Mutating an antibody Fv against the bacterial N-acetyltransferase YjaB

Target, YjaB: MIQKVNKTEYPELISVWESSVKATHDFLKPEDFIFYKELIPNFFDNVSLYCIKNDQQQIIGFVGTHDESLEMLFVTADQIGKGIGKRLLLYAINELKISKVDVNKENQTATSFYKHFGFEVKSTSDLDGCGKPYPILHLELTKKPLN

Starting antibody: VH: EVQLVESGGGLIQPGGSLRLSCVVSGFKTRNQALSWIRQAPGKGLEWVSVIFPFNFKLYADSVKGRFTISRDSSQNTLYLQMNSLRAEDTAVYYCARGFFIASAWGQGTLVTVSS VL: DIQMTQSPSPLSASVGDRVTITCQASQDIYSNLNWYQQKPGKAPKLLIHDASSLQAGVPSRFSGSGSGTDFTFTISSLQPEDIATYYCQQALGLSVTFGGGTKVEIK

Backbone model:
């Protein structure tokens, strides 16, 4: 069900990322969207990647972790709100043992999602990790989700 | 409070090597892009190198193959290893938080490459 | 390579004068332009990012405007402490280029 991503599947991850970000990140300037699309493949080898596929073996969502941090969580636009994000997050918490996540301050929906699952804001940054002016909330898990 | 403090500058002969250090406080180096920017005496600013999260690195063409940027996350320290130094590398070297926007700067360390 | 042409350089003005510095990019950089102040013997300091966004704690006499290829930095009333060199800097994609700088002096 949730399974490890092969390196040959990286182009499919970029497509999932693109679909998700277009639907959820309207605050992102077009030139920064293009920049991040070109940059994100450079990060795949540095995280542990897991995905969910549909019945046609197409990736519909993925998660990337590094140490205790959730670095990536993306779901294709047509699968948002269908529990795919919940399944990936719970896997990351329970199996991959993450306790930290960063979220764009302007992405209120994602912030509410993480808070619902027991994360709380611990600090903020004015710049994102690549140094662009997209403020970040640094969240930490303080209450394990109910079963 | 964000602080960046460079050290390791000095006088070196052409062809020599030098390692610059930048000790950072007020944020974690692992989570931010960090840059080296230099300024030759009486000249303008020139970007030298950047390290992004997950150790993705870029270099100016003028230093590529000779300089290596790195980071020790446990010591919250940025480094610039400079090899095969040339007279035109003479400059004050600044470390800075960021790349696209250099939001905080150290005070710089002077590197002089002279016979 | 995106070339940044900064003018005038140098600039002399009297206390209280309106000072204008221009910066021209060799291609469209949208609003991806920053302004720095460097006082003699000091590190540069970011004043303005994204063409017009003033950094916290920067006096309101400083402002920036422009988009595309033509950008303007303004000091509405020059003060003695504004003696410095001012740099523009573009940040499009994986490219960062500084202008040549404008040294502002008091007459």
């Amino acid at each position: 069900m949730i399974q490890k991503v092969n390196k040959t599947e990286y182009p499919e991850l970029i497509s999932v990322w693109e679909s998700s970000v277009k639907a959820t990140h309207d605050f992102l300037k077009p030139e920064d969207f293009i920049f991040y699309k070109e940059l994100i493949p450079n990060f795949f080898d540095n995280v542990s990647l897991y995905c969910i596929k549909n019945d046609q073996q197409q990736i519909i969502g993925f998660v990337g972790t590094h140490d205790e941090s959730l670095e990536m969580l993306f779901v294709t636009a047509d699968q948002i709100g269908k529990g795919i994000g919940k399944r990936l997050l719970l896997y990351a918490i329970n199996e991959l043992k993450i306790s930290k996540v960063d979220v764009n301050k302007e992405n209120q929906t994602a912030t509410s999602f993480y808070k619902h699952f027991g994360f709380e804001v611990k600090s903020t940054s004015d710049l994102d990790g690549c140094g662009k002016p997209y403020p970040i909330l640094h969240l930490e898990l303080t209450k394990k989700p109910l079963n | 409070e964000v602080q960046l403090v460079e050290s390791g500058g000095g006088l070196i002969q052409p062809g020599g090597s030098l390692r610059l250090s930048c000790v950072v406080s007020g944020f974690k180096t692992r989570n931010q892009a960090l840059s080296w920017i230099r300024q030759a005496p009486g000249k303008g600013l020139e970007w030298v190198s950047v390290i992004f999260p997950f150790n993705f690195k870029l270099y100016a063409d003028s230093v590529k193959g000779r300089f290596t940027i790195s980071r020790d996350s446990s010591q919250n320290t940025l480094y610039l290893q400079m090899n095969s130094l040339r007279a035109e590398d003479t400059a004050v070297y600044y470390c800075a938080r960021g790349f696209f926007i250099a939001s905080a700067w150290g005070q710089g360390t002077l590197v002089t490459v002279s016979s | 390579d995106i070339q940044m042409t900064q003018s005038p350089s140098p600039l002399s003005a009297s206390v209280g004068d309106r000072v204008t510095i221009t910066c021209q990019a060799s291609q469209d950089i949208y609003s991806n332009l920053n302004w720095y102040q460097q006082k003699p013997g000091k590190a540069p300091k970011l004043l303005i990012h994204d063409a017009s966004s003033l950094q916290a704690g920067v006096p309101s006499r400083f402002s920036g405007s422009g988009s595309g290829t033509d950008f303007t930095f303004t000091i509405s009333s020059l003060q003695p402490e504004d003696i410095a060199t001012y740099y523009c800097q573009q940040a499009l994609g994986l490219s960062v280029t500084f202008g040549g700088g404008t040294k502002v002096e008091i007459k």

The site on YjaB includes a largely hydrophobic surface (Phe35, Leu39, Phe43, Val47), a strand carrying Glu71, a loop running from Leu127 to Pro133, and the charged pair Lys29 and Glu31. Antibody residues carry H: for the heavy chain or L: for the light chain and are numbered sequentially along each; residues without a prefix belong to the target. All structures and binding changes described here are computational predictions, not experimental observations.

Q: Is H:Pro53→Leu predicted to leave binding intact?

A: Yes, essentially untouched. In CDR-H2, leucine rests against Gly129 just as proline does, so the larger side chain finds no new partner. H:Arg30 loses its salt bridge with Glu71 and sits near the similarly charged Lys100, at no evident net cost. The starting design is kept.

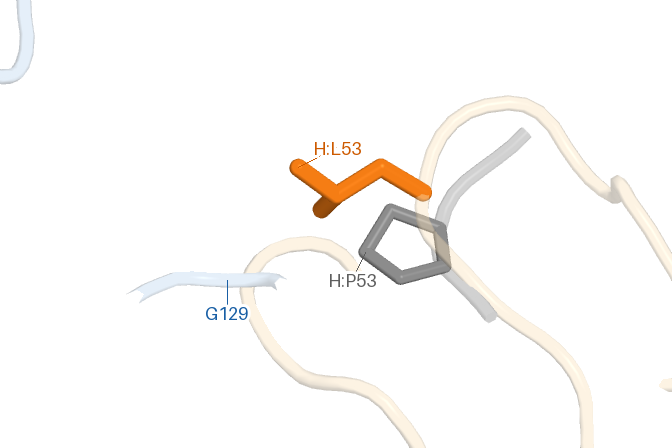
H:Pro53→Leu beside Gly129, with the old side chain in gray, the new one in orange and the target in blue. The close-ups each come from a single predicted structure, whose polar contacts are dashed; a bond that most other predictions lack is treated as absent in the text.

Q: Would the H:Ser103→Gly mutant hurt the antibody's modelled grip on the target?

A: No, predicted binding holds steady. This CDR-H3 serine only grazes Leu127, and glycine makes no lasting contact, so there seems to be little to lose. Serine stays.

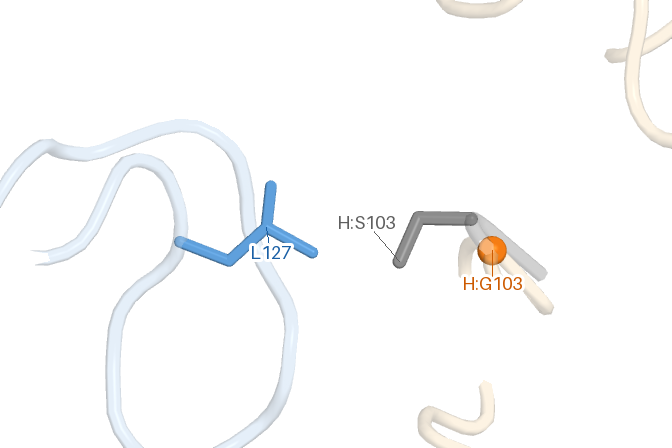
H:Ser103→Gly, shown with Leu127.

Q: Should H:Phe54→Tyr go into the affinity-maturation round?

A: It is optional, since computed binding seems unaffected. Both rings lie against Phe43, Asn46, Val47 and Glu71 from CDR-H2. Tyrosine adds a hydrogen bond to Glu71 and a backbone hydrogen bond to Asn46, but these may only repay the cost of taking polar groups out of water. The mutation is not kept.

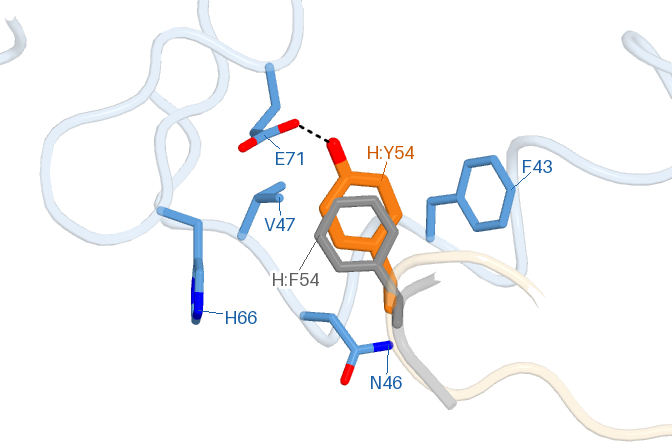
H:Phe54→Tyr among Phe43, Asn46, Val47, His66 and Glu71.

Q: Does H:Asn31→Ser/H:Phe54→Gln impair predicted binding?

A: Yes, the model has it impaired. Either residue at H:31, in CDR-H1, merely brushes Gly129. Glutamine at H:54 still meets Phe43 and hydrogen-bonds to Glu71, but gives up the ring's packing against Asn46 and Val47. Lost hydrophobic contact is a likely cause, though the two mutations are not tested separately. Both are dropped.

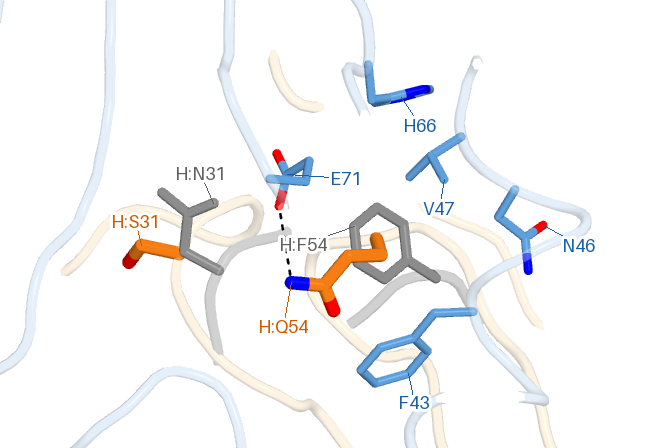
H:Asn31→Ser/H:Phe54→Gln, with Phe43, Asn46, Val47, His66 and Glu71.

Q: Before H:Pro53→Lys goes on the order sheet, is it expected to hurt binding?

A: No, it is actually predicted to help. Proline's contact with Gly129 gives way to a salt bridge between lysine and Glu71, while H:Arg30 loses its own bridge to that glutamate. Since leucine brings no gain here, the benefit probably comes from lysine's charge and reach more than from removing proline. This mutant becomes the best design so far.

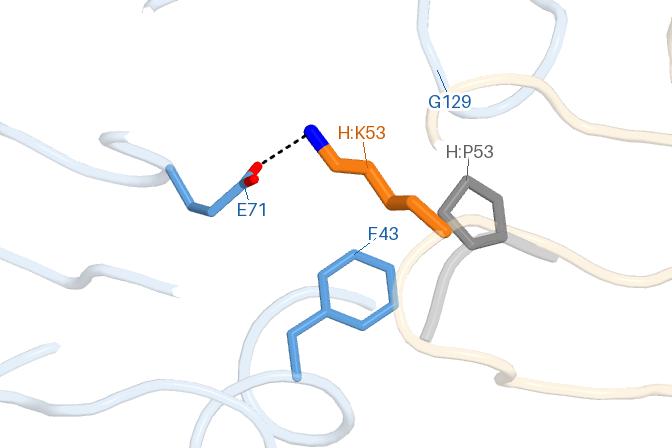
H:Pro53→Lys with Phe43, Glu71 and Gly129.

Q: Does L:Leu92→Val leave modelled binding intact?

A: Yes, the prediction is about the same. The shorter CDR-L3 side chain no longer reaches Glu31, while L:Ser31 gains a hydrogen bond to Lys29. These changes may offset each other, or both may be minor. Leucine is retained.

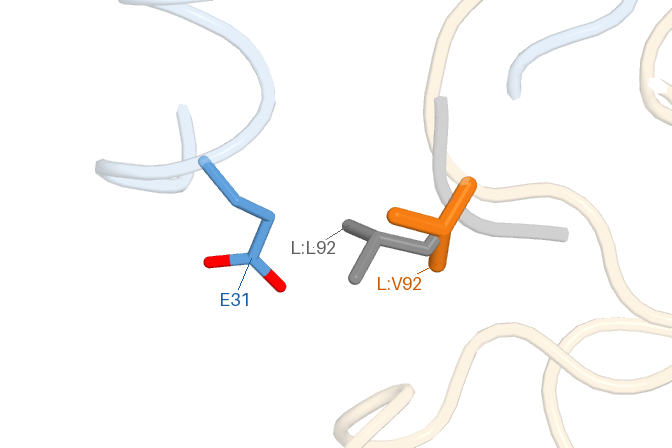
L:Leu92→Val, shown with Glu31.

Q: Would the H:Phe54→Leu mutant loosen the predicted hold on YjaB?

A: No, it is expected to tighten it. Leucine keeps the ring's contacts with Phe43, Val47, His66 and Glu71, and exchanges packing against Asn46 for a backbone hydrogen bond. This patch apparently needs no aromatic ring, and a smaller, branched hydrophobic group may fit it more easily. H:Leu54 joins H:Lys53 in the best design so far.

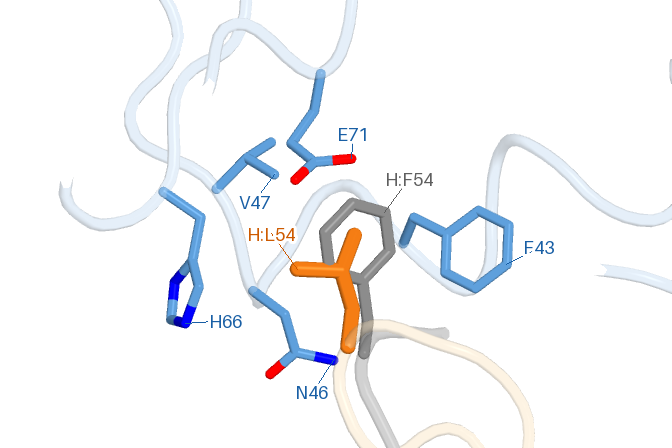
H:Phe54→Leu among Phe43, Asn46, Val47, His66 and Glu71.

Q: Does H:Gln32→Trp/L:Tyr30→His belong in the affinity-maturation round?

A: It is optional, as predicted binding seems unchanged. In CDR-H1, glutamine skims Ser125, Leu127, Asp128 and Gly129, whereas tryptophan settles on Leu127. In CDR-L1, histidine leans on Glu31 as tyrosine does. H:Lys53 gains a salt bridge with Asp102 but loses its packing against Phe43. The exchanges appear to balance, and neither mutation is carried forward.

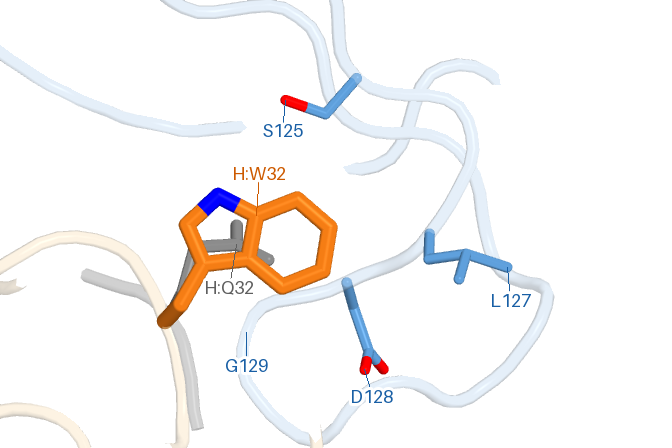
H:Gln32→Trp with Ser125, Leu127, Asp128 and Gly129.

Q: Is H:Ala33→Leu/L:Ser31→Ile computed to impair binding?

A: Yes, predicted binding weakens. Alanine in CDR-H1 touches Cys130 and forms a backbone-to-backbone hydrogen bond with Gly129; leucine touches both but loses the bond, perhaps because its bulk holds the backbones apart. In CDR-L1, isoleucine presses on Lys29, where serine only grazes Lys29 and Glu31. H:Phe52 gains contact with Leu39, but H:Ile101 leaves Pro133 and L:Asn32 loses its hydrogen bond to Glu31. Either mutation could be responsible, and both are discarded.

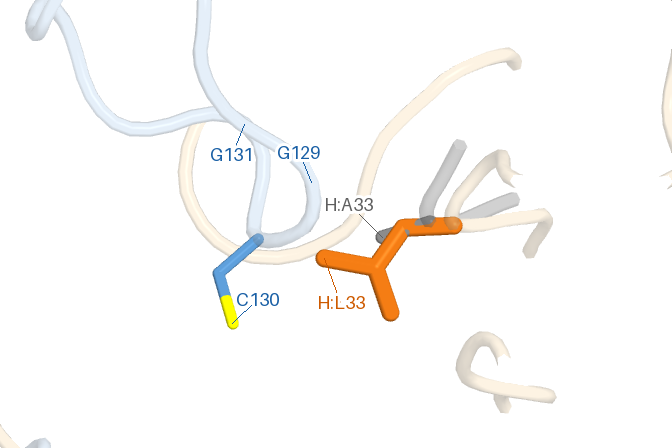
H:Ala33→Leu with Gly129, Cys130 and Gly131.

Q: Before H:Leu58→His is ordered, does the model say it hurts binding?

A: No, it is predicted to be essentially neutral. Neither residue at this CDR-H2 position engages the target consistently, which may explain the indifference. H:Lys53 again trades Phe43 for Asp102, and H:Arg30 approaches Lys100. Leucine stays.

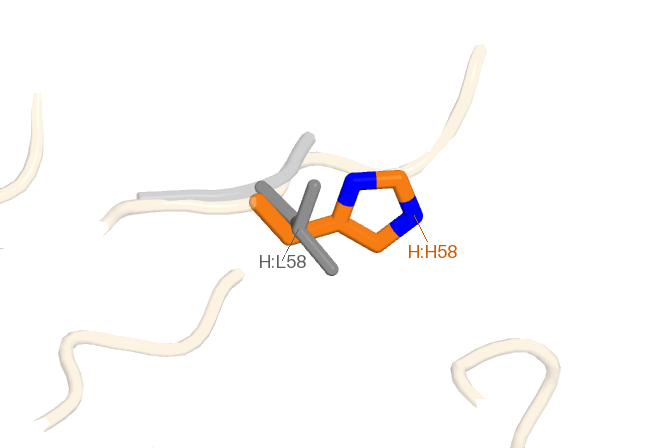
H:Leu58→His, with no target residue near enough to draw.

Q: Is H:Leu54→Gly/L:Gly93→Ser expected to leave binding intact?

A: No, predicted binding is severely impaired. Glycine at H:54 gives up leucine's packing and backbone hydrogen bond, leaving only faint contact with Phe43 and Asn46. In CDR-L3, serine loses glycine's marginal touch on Phe35. H:Lys53 also leaves Phe43, and H:Arg30 nears Lys100. New contacts, H:Asn31 against His138 and a hydrogen bond from H:Gln32 to Ser125, do not compensate. Uncovering the hydrophobic patch is the likeliest cause, although the light-chain mutation may contribute. Neither is kept.

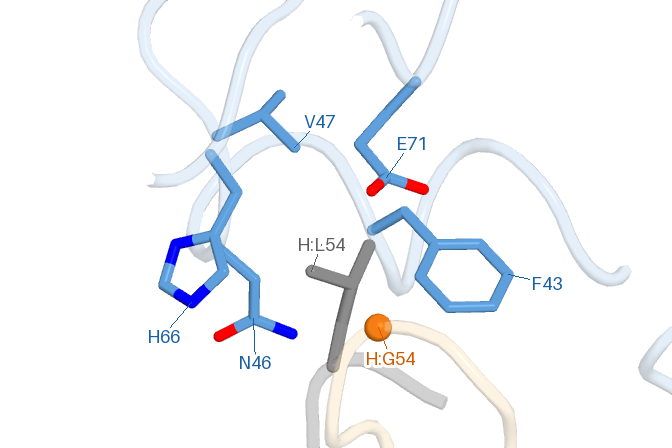
H:Leu54→Gly among Phe43, Asn46, Val47, His66 and Glu71.

Q: Would the H:Phe100→Arg/L:Asp50→Asn mutant hurt the computed grip?

A: Yes, it is predicted to weaken it. In CDR-H3, arginine keeps phenylalanine's contacts with Phe35 and Lys132 and adds a salt bridge to Asp32, but it loses Cys130 and puts a positive charge beside Lys132. In CDR-L2, neutral asparagine scarcely meets Lys29, aspartate's salt-bridge partner. H:Phe52 gains Leu39, while H:Lys53 loses Phe43 and H:Ile101 loses Pro133. Poorer charge matching at either target lysine could explain the result. The pair is set aside.

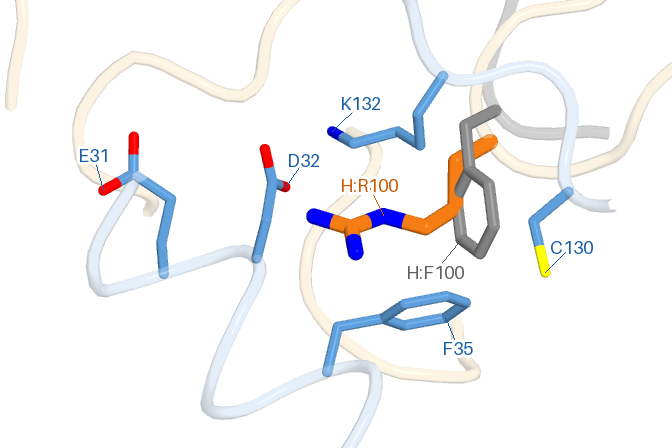
H:Phe100→Arg with Glu31, Asp32, Phe35, Cys130 and Lys132.

Q: Should H:Phe56→Tyr be included in affinity maturation?

A: It is optional; modelled binding seems unaffected. Either ring in CDR-H2 covers Leu39, Asn42 and Phe43, and the added hydroxyl finds no hydrogen-bond partner on the target. Phenylalanine remains.

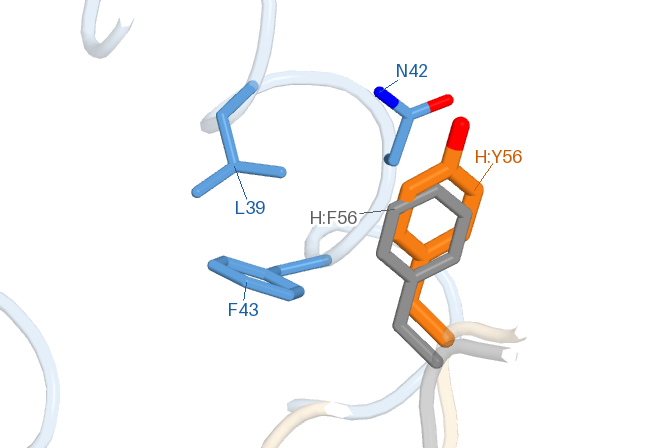
H:Phe56→Tyr with Leu39, Asn42 and Phe43.

Q: Does L:Ser53→Thr impair binding in the model?

A: No, predicted binding is left intact. This is a conservative exchange in CDR-L2, and neither side chain has a stable contact with YjaB. It is not adopted.

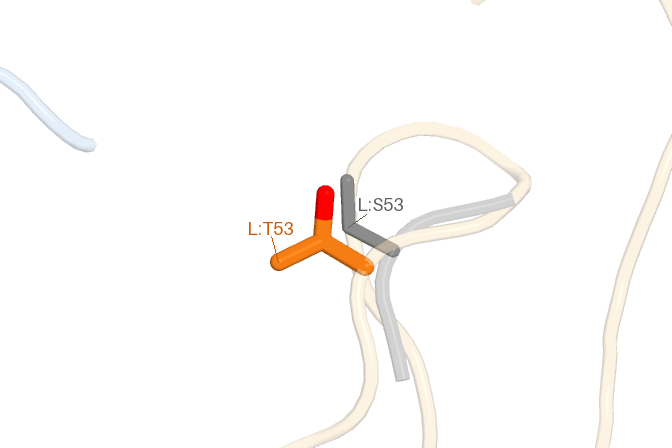
L:Ser53→Thr, with no target residue within drawing range.

Q: Before H:Phe52→Ile/L:Ser31→Asp goes on the order sheet, is it predicted to hurt binding?

A: No, it is predicted to help greatly. In CDR-H2, isoleucine keeps phenylalanine's contact with Cys130 and adds Phe43. Neighboring H:Lys53 now lies against Gly129 and Cys130 and takes over the backbone hydrogen bond to Gly129 from H:Ala33, which, like H:Phe100, loses Cys130. In CDR-L1, aspartate turns serine's glancing contact with Lys29 into a salt bridge, despite lying near the negative Glu31. Repacking, charge pairing or both may account for the gain, since neither mutation is tested alone. Both are kept.

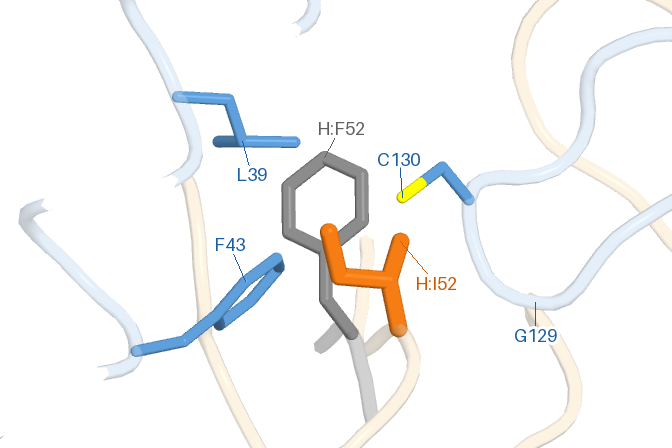
H:Phe52→Ile with Leu39, Phe43, Gly129 and Cys130.

The best design overall carries H:Phe52→Ile/H:Pro53→Lys/H:Phe54→Leu/L:Ser31→Asp. It is predicted to bind far better than the starting antibody, and its interface is modelled with confidence.

Final antibody: VH: EVQLVESGGGLIQPGGSLRLSCVVSGFKTRNQALSWIRQAPGKGLEWVSVIIKLNFKLYADSVKGRFTISRDSSQNTLYLQMNSLRAEDTAVYYCARGFFIASAWGQGTLVTVSS VL: DIQMTQSPSPLSASVGDRVTITCQASQDIYDNLNWYQQKPGKAPKLLIHDASSLQAGVPSRFSGSGSGTDFTFTISSLQPEDIATYYCQQALGLSVTFGGGTKVEIK

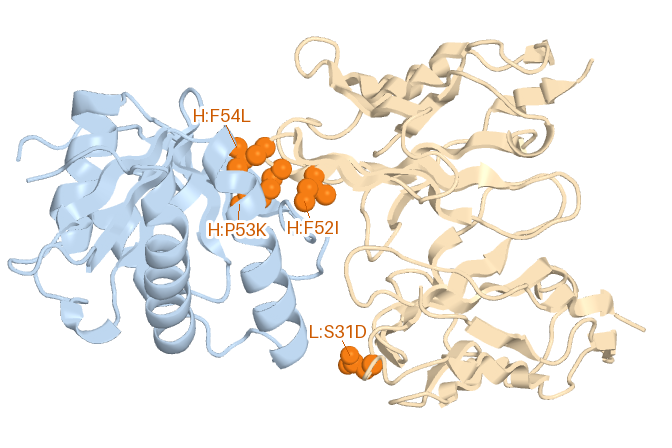
The final complex, with YjaB in pale blue, the antibody in pale orange and the mutated side chains as orange spheres.

The predictions favor a binder whose CDR-H2 gathers around Phe43, with branched hydrophobic residues at H:52 and H:54 and an aromatic ring, phenylalanine or tyrosine, at H:56. They favor lysine at H:53, which first pairs with Glu71 but in the final model spans Phe43, Gly129 and Cys130, leaving H:Asn31 to hydrogen-bond to Glu71. Further hydrophobic contact comes from H:Phe100 and L:Leu94 on Phe35, and from H:Ile101 on Leu127 and Pro133. Lys29 is met by the acidic L:Asp31 and L:Asp50, supported by a hydrogen bond from L:Asn32.

The predictions disfavor mutants with glycine or glutamine at H:54, with added bulk at H:33 and L:31, or with arginine at H:100 and no charge at L:50, though each warning rests on paired mutations. Adding hydroxyls to the CDR-H2 rings, or changing residues that hardly reach the target, brings no predicted gain.